Biochemist: The target is a bacterial DUF4288 domain-containing protein, possibly just one domain of it.

Target sequence: MKWFAVHIIMYVKFKEKGQDHYPIWENIVLFRAKSVLSASKKAKKYAQQEEGDSSGTFTWENKPAKWVFAGIRKIVKCQEENEQPTNGTELTYSEFSVSNKSSLNKLVQGKKVTITLVD

The starting design is a 94-residue minibinder: MRRRRFRYDRLKRLLEQVMSEEEADELIEALRRAAREGASFEELAAIVRAFFLRVLERNGRKDKTFTIDEYDDIQDVFLQVLLQILRLFAAENS

Predicted starting complex, target first:
């Protein structure tokens, strides 16, 4: 069993049509697993539980919205066998945006993409 | 003792990849002070994140844009710092 830091990409999906920017929350979370594949599976389940709109009350920029799991863009195997972290420990997060759906897909696929920092 | 000294030396070397020695010392001192006052890992991580954002701002384009590769070069350093803090935190609690 090893520790893996998984870079989980969540984005804000506005309920109105014609979304022209994609707010991103990159959540970096620790999982204990035997393999990258197992860590990815655990991270997907964790991310799917984070999707939602708080029973329809969630807004972003004063617009109705929901969090959607876009994918895992990176997994880092940690060399330490320390038992202090627990499974699902959120290490840190990052906030930025991409301009369109194509850029979101590139971000998740690990392709070259430009991101914009949030104020 | 020796484990604490070793860990702080590693933190400084990591940080100097993306900031000056003076700024690295500033961050390390902020972490030492917070830890002495009983800060949680979450509180220490927030301090690290604040410096990460400062480095990003300093290295960003005027319109606050980065390629993901440029962003990763900086983020990877701060991720390793957070992992080292976890080790320091765990060792002091054992």
């Amino acid at each position: 069993m090893k520790w893996f830091a998984v870079h989980i990409i969540m984005y804000v999906k506005f309920k109105e049509k014609g979304q022209d920017h994609y707010p991103i929350w990159e959540n970096i979370v620790l999982f204990r697993a035997k393999s990258v594949l197992s860590a990815s599976k655990k991270a997907k389940k964790y991310a799917q539980q984070e999707e939602g709109d708080s029973s329809g009350t969630f807004t972003w920029e004063n617009k109705p919205a929901k969090w959607v799991f876009a994918g895992i863009r990176k997994i880092v195997k940690c060399q330490e066998e320390n038992e202090q972290p627990t499974n699902g420990t959120e290490l840190t997060y990052s906030e930025f945006s991409v301009s369109n759906k194509s850029s979101l897909n590139k971000l998740v696929q690990g392709k070259k993409v430009t991101i914009t920092l949030v104020d | 003792m020796r484990r604490r000294r070793f860990r702080y030396d590693r933190l400084k070397r990591l940080l100097e990849q993306v900031m000056s020695e003076e700024e690295a010392d500033e961050l390390i001192e902020a972490l030492r002070r917070a830890a002495r006052e009983g800060a949680s890992f979450e509180e220490l991580a927030a301090i690290v994140r604040a410096f990460f954002l400062r480095v990003l701002e300093r290295n960003g384009r005027k319109d606050k844009t980065f390629t993901i590769d440029e962003y990763d070069d900086i983020q990877d350093v701060f991720l390793q710092v957070l992992l080292q803090i976890l080790r320091l935190f765990a060792a002091e609690n054992s």

Where does it sit?

Structural biologist: Mostly on the target's strands. A binder strand pairs with the target's V113 to L117, while the binder's third and fourth helices cover a surface that includes hydrophobic L91, Y93 and F96 and charged E26, R73 and K74. All structures and effects here are computed, and none is confirmed by experiment.

Biochemist: The first mutant is E57→K, in the binder's third helix, where the glutamate has no consistent target contact. What happens?

Structural biologist: Predicted binding is essentially unchanged, so the starting design remains the running best. The lysine only grazes the target's D119, probably too little to profit from its charge.

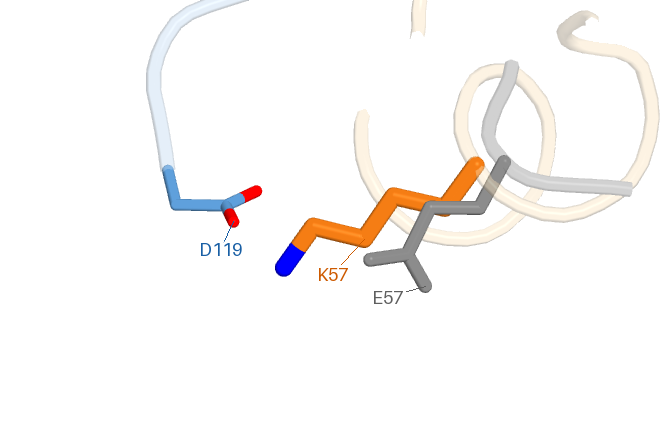
E57→K near the target's D119, with the old side chain gray, the new one orange and target residues blue. The close-ups each come from a single predicted structure, whose polar contacts are dashed; the description keeps to bonds found in a majority of the models.

Biochemist: What about D76→M with L83→V, in the fourth helix? D76 forms a salt bridge with the target's K74, and L83 rests on its C78 and L91.

Structural biologist: The modelled interaction gets weaker, with no reliable placement of the binder. Losing a charge pair, shortening a hydrophobic contact, or both could be responsible.

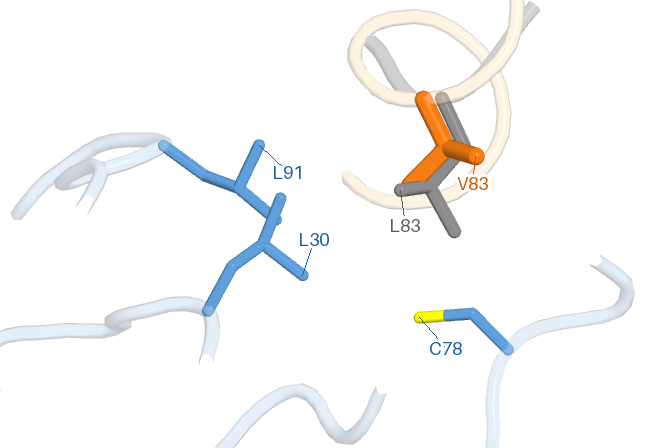
L83→V with the target's L30, C78 and L91.

Biochemist: And T65→Y, F89→Y and A90→E? T65, on the binder's strand, lies against the target's T114 and T116. In the binder's tail, F89 has no regular partner and A90 touches the target's Q84.

Structural biologist: This mutant is predicted to bind more weakly, and its position is uncertain. A bulky tyrosine might disturb the strand pairing, but the three effects can't be separated.

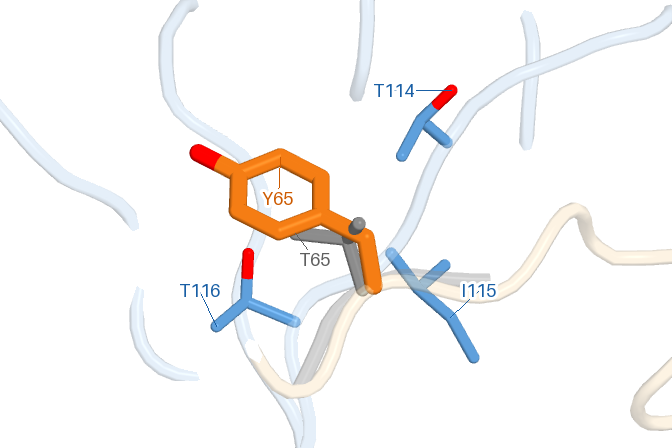
T65→Y with the target's T114, I115 and T116.

Biochemist: Take R49→E, L83→A and R87→N. R49 lies against the target's Y93 and hydrogen-bonds to it, L83 covers its C78 and L91, and R87 skims its E80.

Structural biologist: They are predicted to diminish binding sharply, leaving no trustworthy arrangement. Reversing the charge at 49 and removing most of the leucine at 83 plausibly undermine two anchors at once.

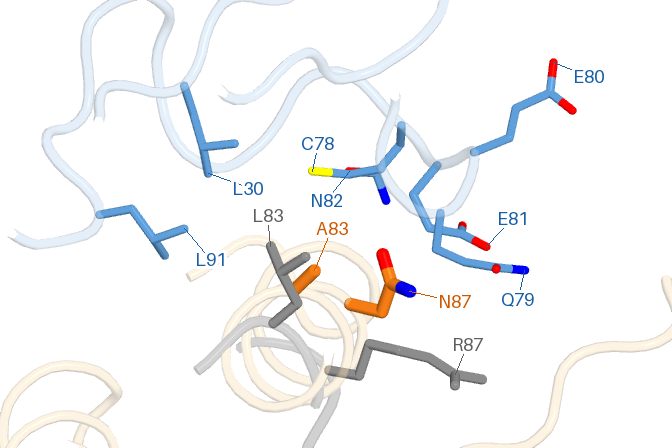
R87→N and L83→A with target residues including C78, E80 and L91.

Biochemist: How do L56→M, E57→K and Y71→F fare? L56 touches the target's L117, and E57 has no partner. Y71 hydrogen-bonds to the target's S94 and sits against its F96, I115 and L117.

Structural biologist: The modelled interaction gets stronger, making this the running best. M56 keeps the L117 contact, K57 finds no lasting partner, and F71 lies against the target's S94, F96 and I115. That largely hydrophobic patch may suit a ring without a hydroxyl, though methionine could contribute too.

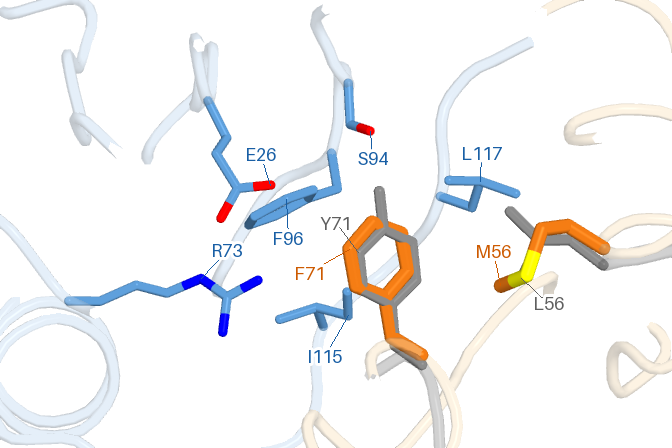
Y71→F and L56→M with target residues including S94, F96, I115 and L117.

Biochemist: From there, R7→D and F66→L? R7 is in a loop with no regular target contact. F66 pairs its backbone with the target's I115 and leans on its L117.

Structural biologist: The pair is predicted to boost binding, and both are carried forward. L66 makes the same contacts and D7 still has none, so contacts don't explain the gain. An aromatic ring at 66 appears unnecessary.

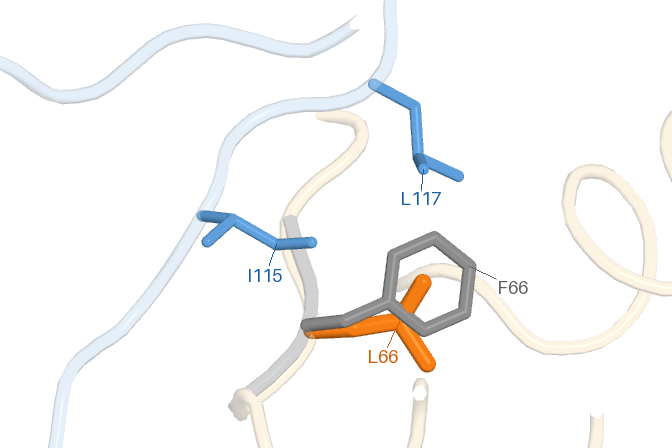
F66→L with the target's I115 and L117.

Biochemist: What of K64→L alone? In the running best, K64 makes a backbone hydrogen bond with the target's L117.

Structural biologist: It is predicted to bind more tightly and becomes the running best. Leucine keeps that bond and settles against the target's D119. The added packing may secure the end of the paired strands, even beside an acidic residue.

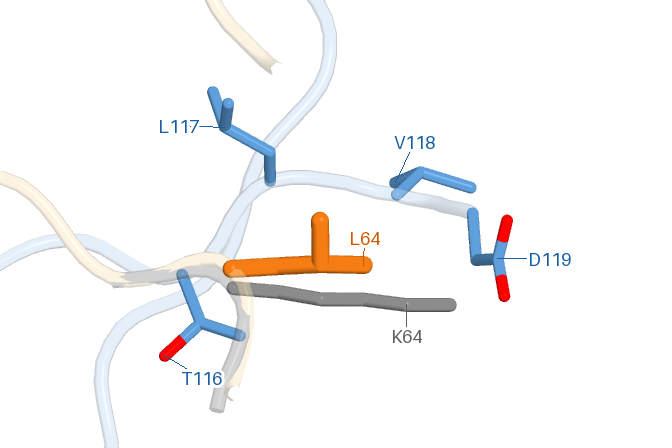
K64→L with the target's T116, L117, V118 and D119.

Biochemist: Now L86→A and R87→N, where the fourth helix ends. L86 brushes the target's L30 and L91, and R87 its E80.

Structural biologist: Modelled binding hardly moves, and neither is kept. A86 grazes the target's L91 and N87 its E83, while the binder's A90 reaches the target's P85. Marginal contacts seem to be traded for similar ones.

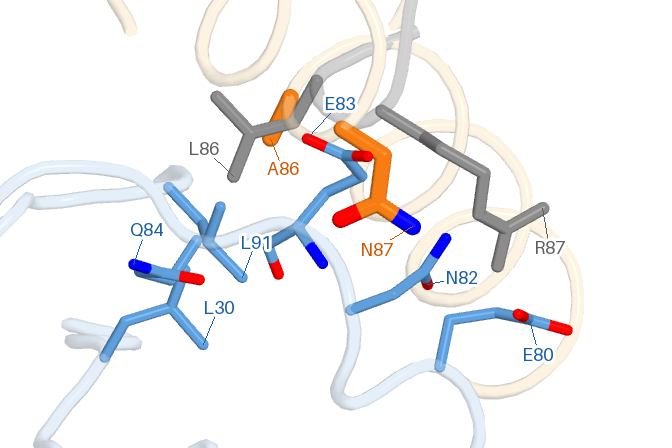
R87→N and L86→A with target residues including L30, E80, E83 and L91.

Biochemist: Consider K57→I, Q75→T and D76→N. K57 now makes a salt bridge with the target's D119 and a hydrogen bond to its V118 backbone. Q75 hydrogen-bonds to the target's E26 and R73 and touches its I28, while D76 pairs with its K74.

Structural biologist: The modelled interaction gets much weaker. I57 merely rests on D119, T75 has no steady partner, and N76 holds K74 by a hydrogen bond only. Two salt bridges and the glutamine's network vanish together, which probably explains the drop.

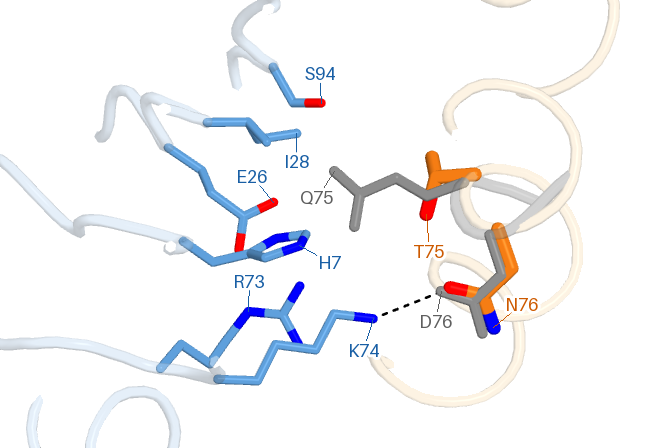
Q75→T and D76→N with target residues including E26, I28, R73 and K74.

Biochemist: What follows from M56→L, F71→L and R87→S? M56 touches the target's L117, F71 its S94, F96 and I115, and R87 just reaches its E80.

Structural biologist: Binding is predicted to be weaker. L56 still meets L117 and S87 skims the target's E83, but L71 retains only I115. Despite small gains elsewhere, the binder's F41 also loses the target's L91. I suspect leucine is too small to fill the space at 71.

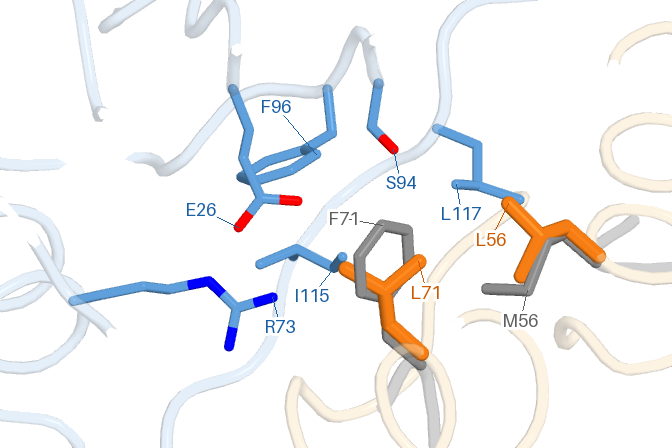
F71→L and M56→L with target residues including S94, F96, I115 and L117.

Biochemist: And Q75→H by itself, replacing the glutamine that links the target's E26 and R73?

Structural biologist: That one mutation is predicted to diminish binding greatly. Histidine makes neither hydrogen bond and only brushes the target's I28, T92 and S94. Polarity alone seems insufficient: the site probably needs a flexible side chain with the right reach.

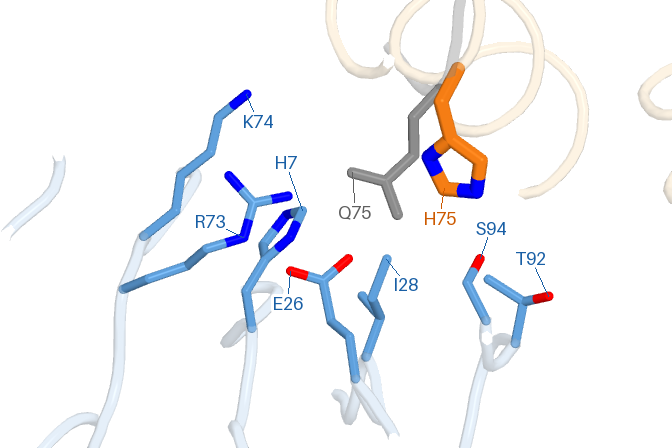
Q75→H with target residues including E26, I28, R73 and S94.

Biochemist: Suppose Q75→H comes with T65→I and D72→W. Besides Q75's hydrogen bonds, this involves T65's contacts with the target's T114 and T116, and D72's salt bridges with its R73 and K74.

Structural biologist: The mutant is predicted to bind far more weakly, with no dependable pose. Histidine alone could account for that. Tryptophan also removes an acid facing two positive charges, but its own cost is unknown.

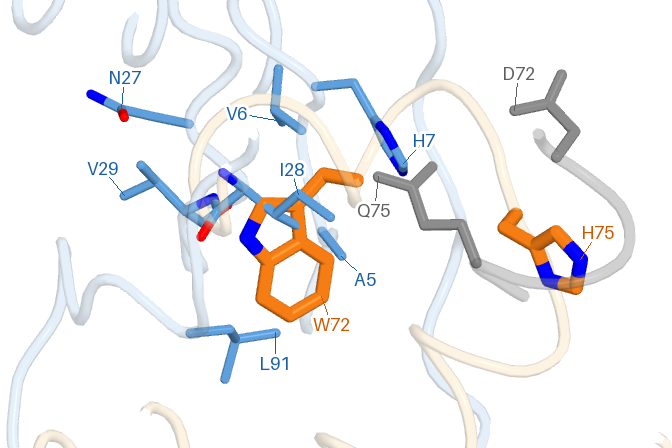
Q75→H and D72→W laid onto the earlier design's pose, with target residues including H7, I28 and L91.

Biochemist: How about R49→W, L82→R and R87→H? R49 hydrogen-bonds to the target's Y93, including its backbone, L82 lies on its T92, and R87 grazes its E80.

Structural biologist: Predicted binding falls steeply, and the binder can't be placed with confidence. Tryptophan is unlikely to reproduce arginine's hydrogen bonds, and R82 puts a charge where a nonpolar side chain was packed. Either might matter.

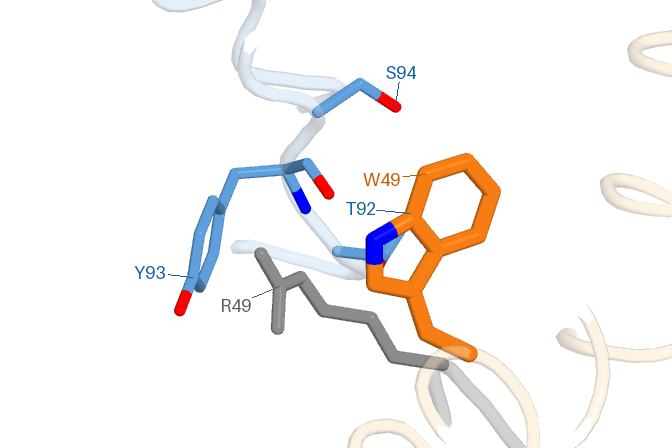
R49→W laid onto the earlier design's pose, with the target's T92, Y93 and S94.

Biochemist: Next, T67→Y, I68→H and Q75→L. T67 skims the target's V113 and T114. I68 pairs its backbone with V113 and nestles among the target's R73, L107, V113 and I115. Q75 links its E26 and R73.

Structural biologist: The modelled interaction becomes far weaker, and no convincing complex emerges. The likely problem is mismatched chemistry: a polar ring enters a mostly hydrophobic site, while leucine can't make glutamine's hydrogen bonds.

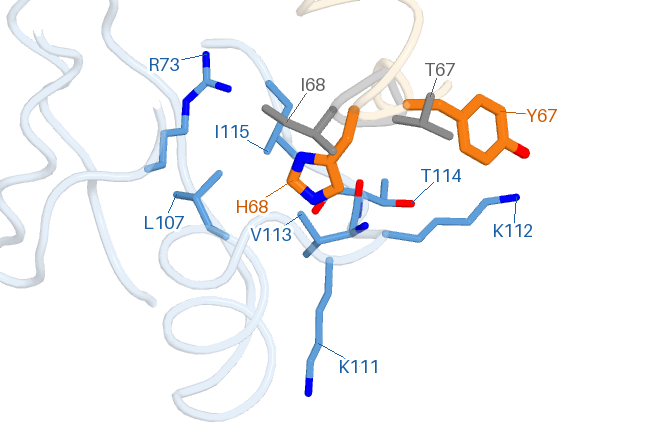
I68→H and T67→Y laid onto the earlier design's pose, with target residues including L107, V113, T114 and I115.

Biochemist: What about F41→V, F71→L and L86→K? F41 rests on the target's L91, F71 on its S94, F96 and I115, and L86 lightly touches its L30 and L91.

Structural biologist: These are predicted to diminish binding severely, and the pose is unresolved. Shrinking two aromatic residues presumably leaves gaps, and lysine brings a charge near the target's leucines. No single mutation can take the blame.

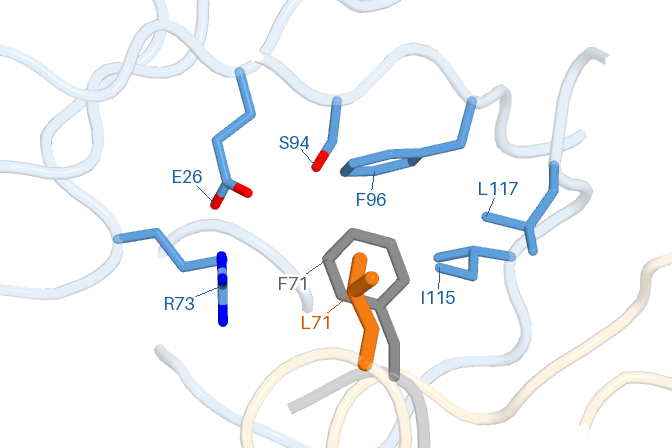
F71→L with target residues including S94, F96, I115 and L117.

Biochemist: And F52→M, Q84→L and R87→N? F52 grazes the target's S94, the binder's Q84 has no consistent partner, and R87 brushes the target's E80.

Structural biologist: This mutant is predicted to bind more tightly and becomes the running best. The new side chains touch little: M52 skims the target's T92 to S94, N87 its N82, and L84 nothing steadily. However, the binder's L79 gains the target's V76, L82 gains its L91, and L86 makes a backbone hydrogen bond to its N82, while I68 loses its R73. The fourth helix may be seated better.

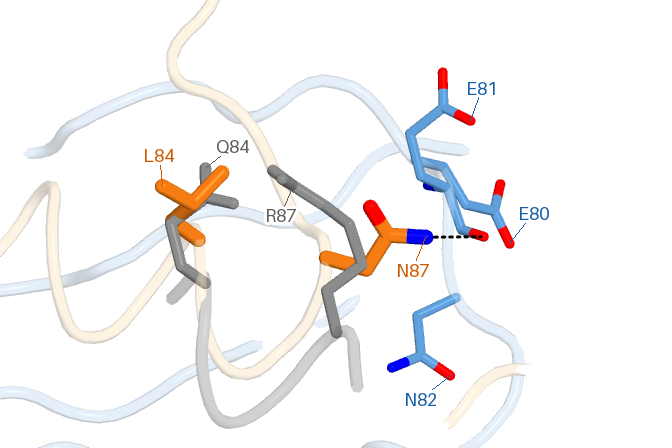
R87→N and Q84→L with the target's E80, E81 and N82.

Biochemist: Then Q75→E, L82→M and F89→K? Q75 still links the target's E26 and R73, L82 covers its L91 and T92, and F89 now pairs its backbone with the target's Q79.

Structural biologist: Predicted binding stays level, so the running best stands. E75 forms salt bridges with the target's R73 and K74 and a hydrogen bond to its H7, but sits close to negatively charged E26. M82 keeps both contacts, and K89 loses the pairing. Gains and losses may cancel, with glutamate preserving glutamine's reach.

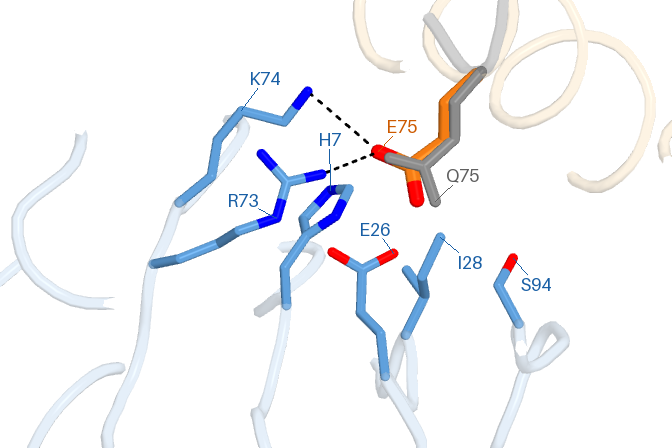
Q75→E with target residues including H7, E26, R73 and K74.

Biochemist: What do S20→P, A50→E and D63→G do? S20 and A50 have no regular target contacts, and D63 just reaches the target's T116.

Structural biologist: The modelled interaction is much the same, and they aren't adopted. P20 and E50 likewise lack partners and G63 grazes T116, so these positions probably contribute little.

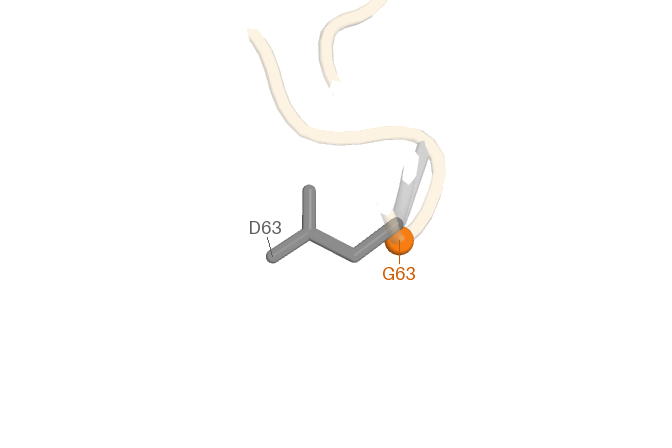
D63→G, with no target residue close enough to be drawn.

Biochemist: And F41→M alone, replacing the ring that rests on the target's L91?

Structural biologist: It is predicted to bind more weakly. Methionine makes no steady target contact. The binder's L79 shifts from the target's V76 to its L91, and L88 loses the target's W3. The broad, rigid ring apparently supports packing that a flexible chain cannot.

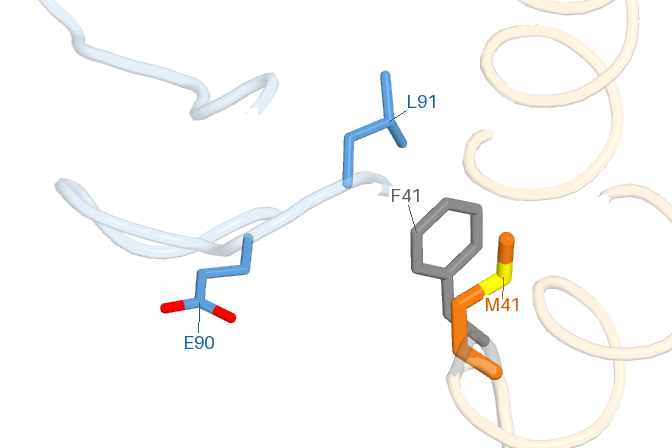
F41→M with the target's E90 and L91.

Biochemist: Which design comes out best overall?

Structural biologist: The one carrying R7→D, F52→M, L56→M, E57→K, K64→L, F66→L, Y71→F, Q84→L and R87→N. It is predicted to bind far more tightly than the starting design, with a confidently modelled interface.

Final sequence: MRRRRFDYDRLKRLLEQVMSEEEADELIEALRRAAREGASFEELAAIVRAFMLRVMKRNGRKDLTLTIDEFDDIQDVFLQVLLLILNLFAAENS

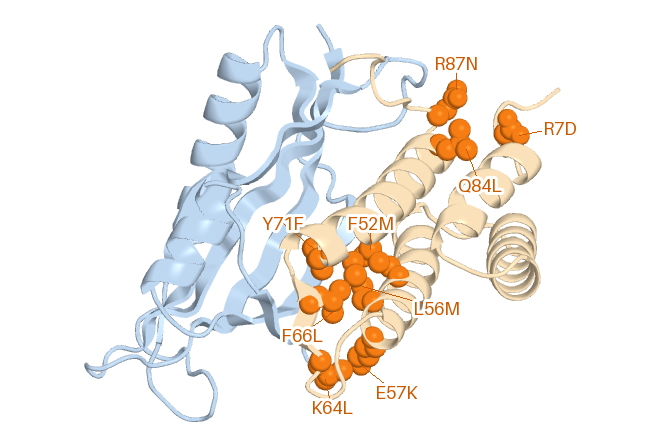
The final complex, with the target pale blue, the binder pale orange and side chains that differ from the start as orange spheres.

Biochemist: So what does this target want from a binder?

Structural biologist: The predictions favor backbone pairing from binder positions 64, 66 and 68 to the target's L117, I115 and V113, with aliphatic side chains there, especially leucine at 64. They favor phenylalanine at 41, against the target's L91, and at 71, against its F96 and I115. In the polar centre, they favor glutamine at 75 between the target's E26 and R73, with glutamate a possible alternative, and aspartates at 72 and 76 facing its R73 and K74. Arginine at 49 meets the target's Y93, and leucines at 82 and 83 cover its L91, T92 and C78.

The clearest things to avoid are histidine at 75 and methionine at 41. Shrinking 71 or 83, removing the charges at 72 and 76, replacing arginine at 49, or putting polar groups at 68 or 82 also looks unfavorable in the predictions, though that evidence comes only from combined mutations.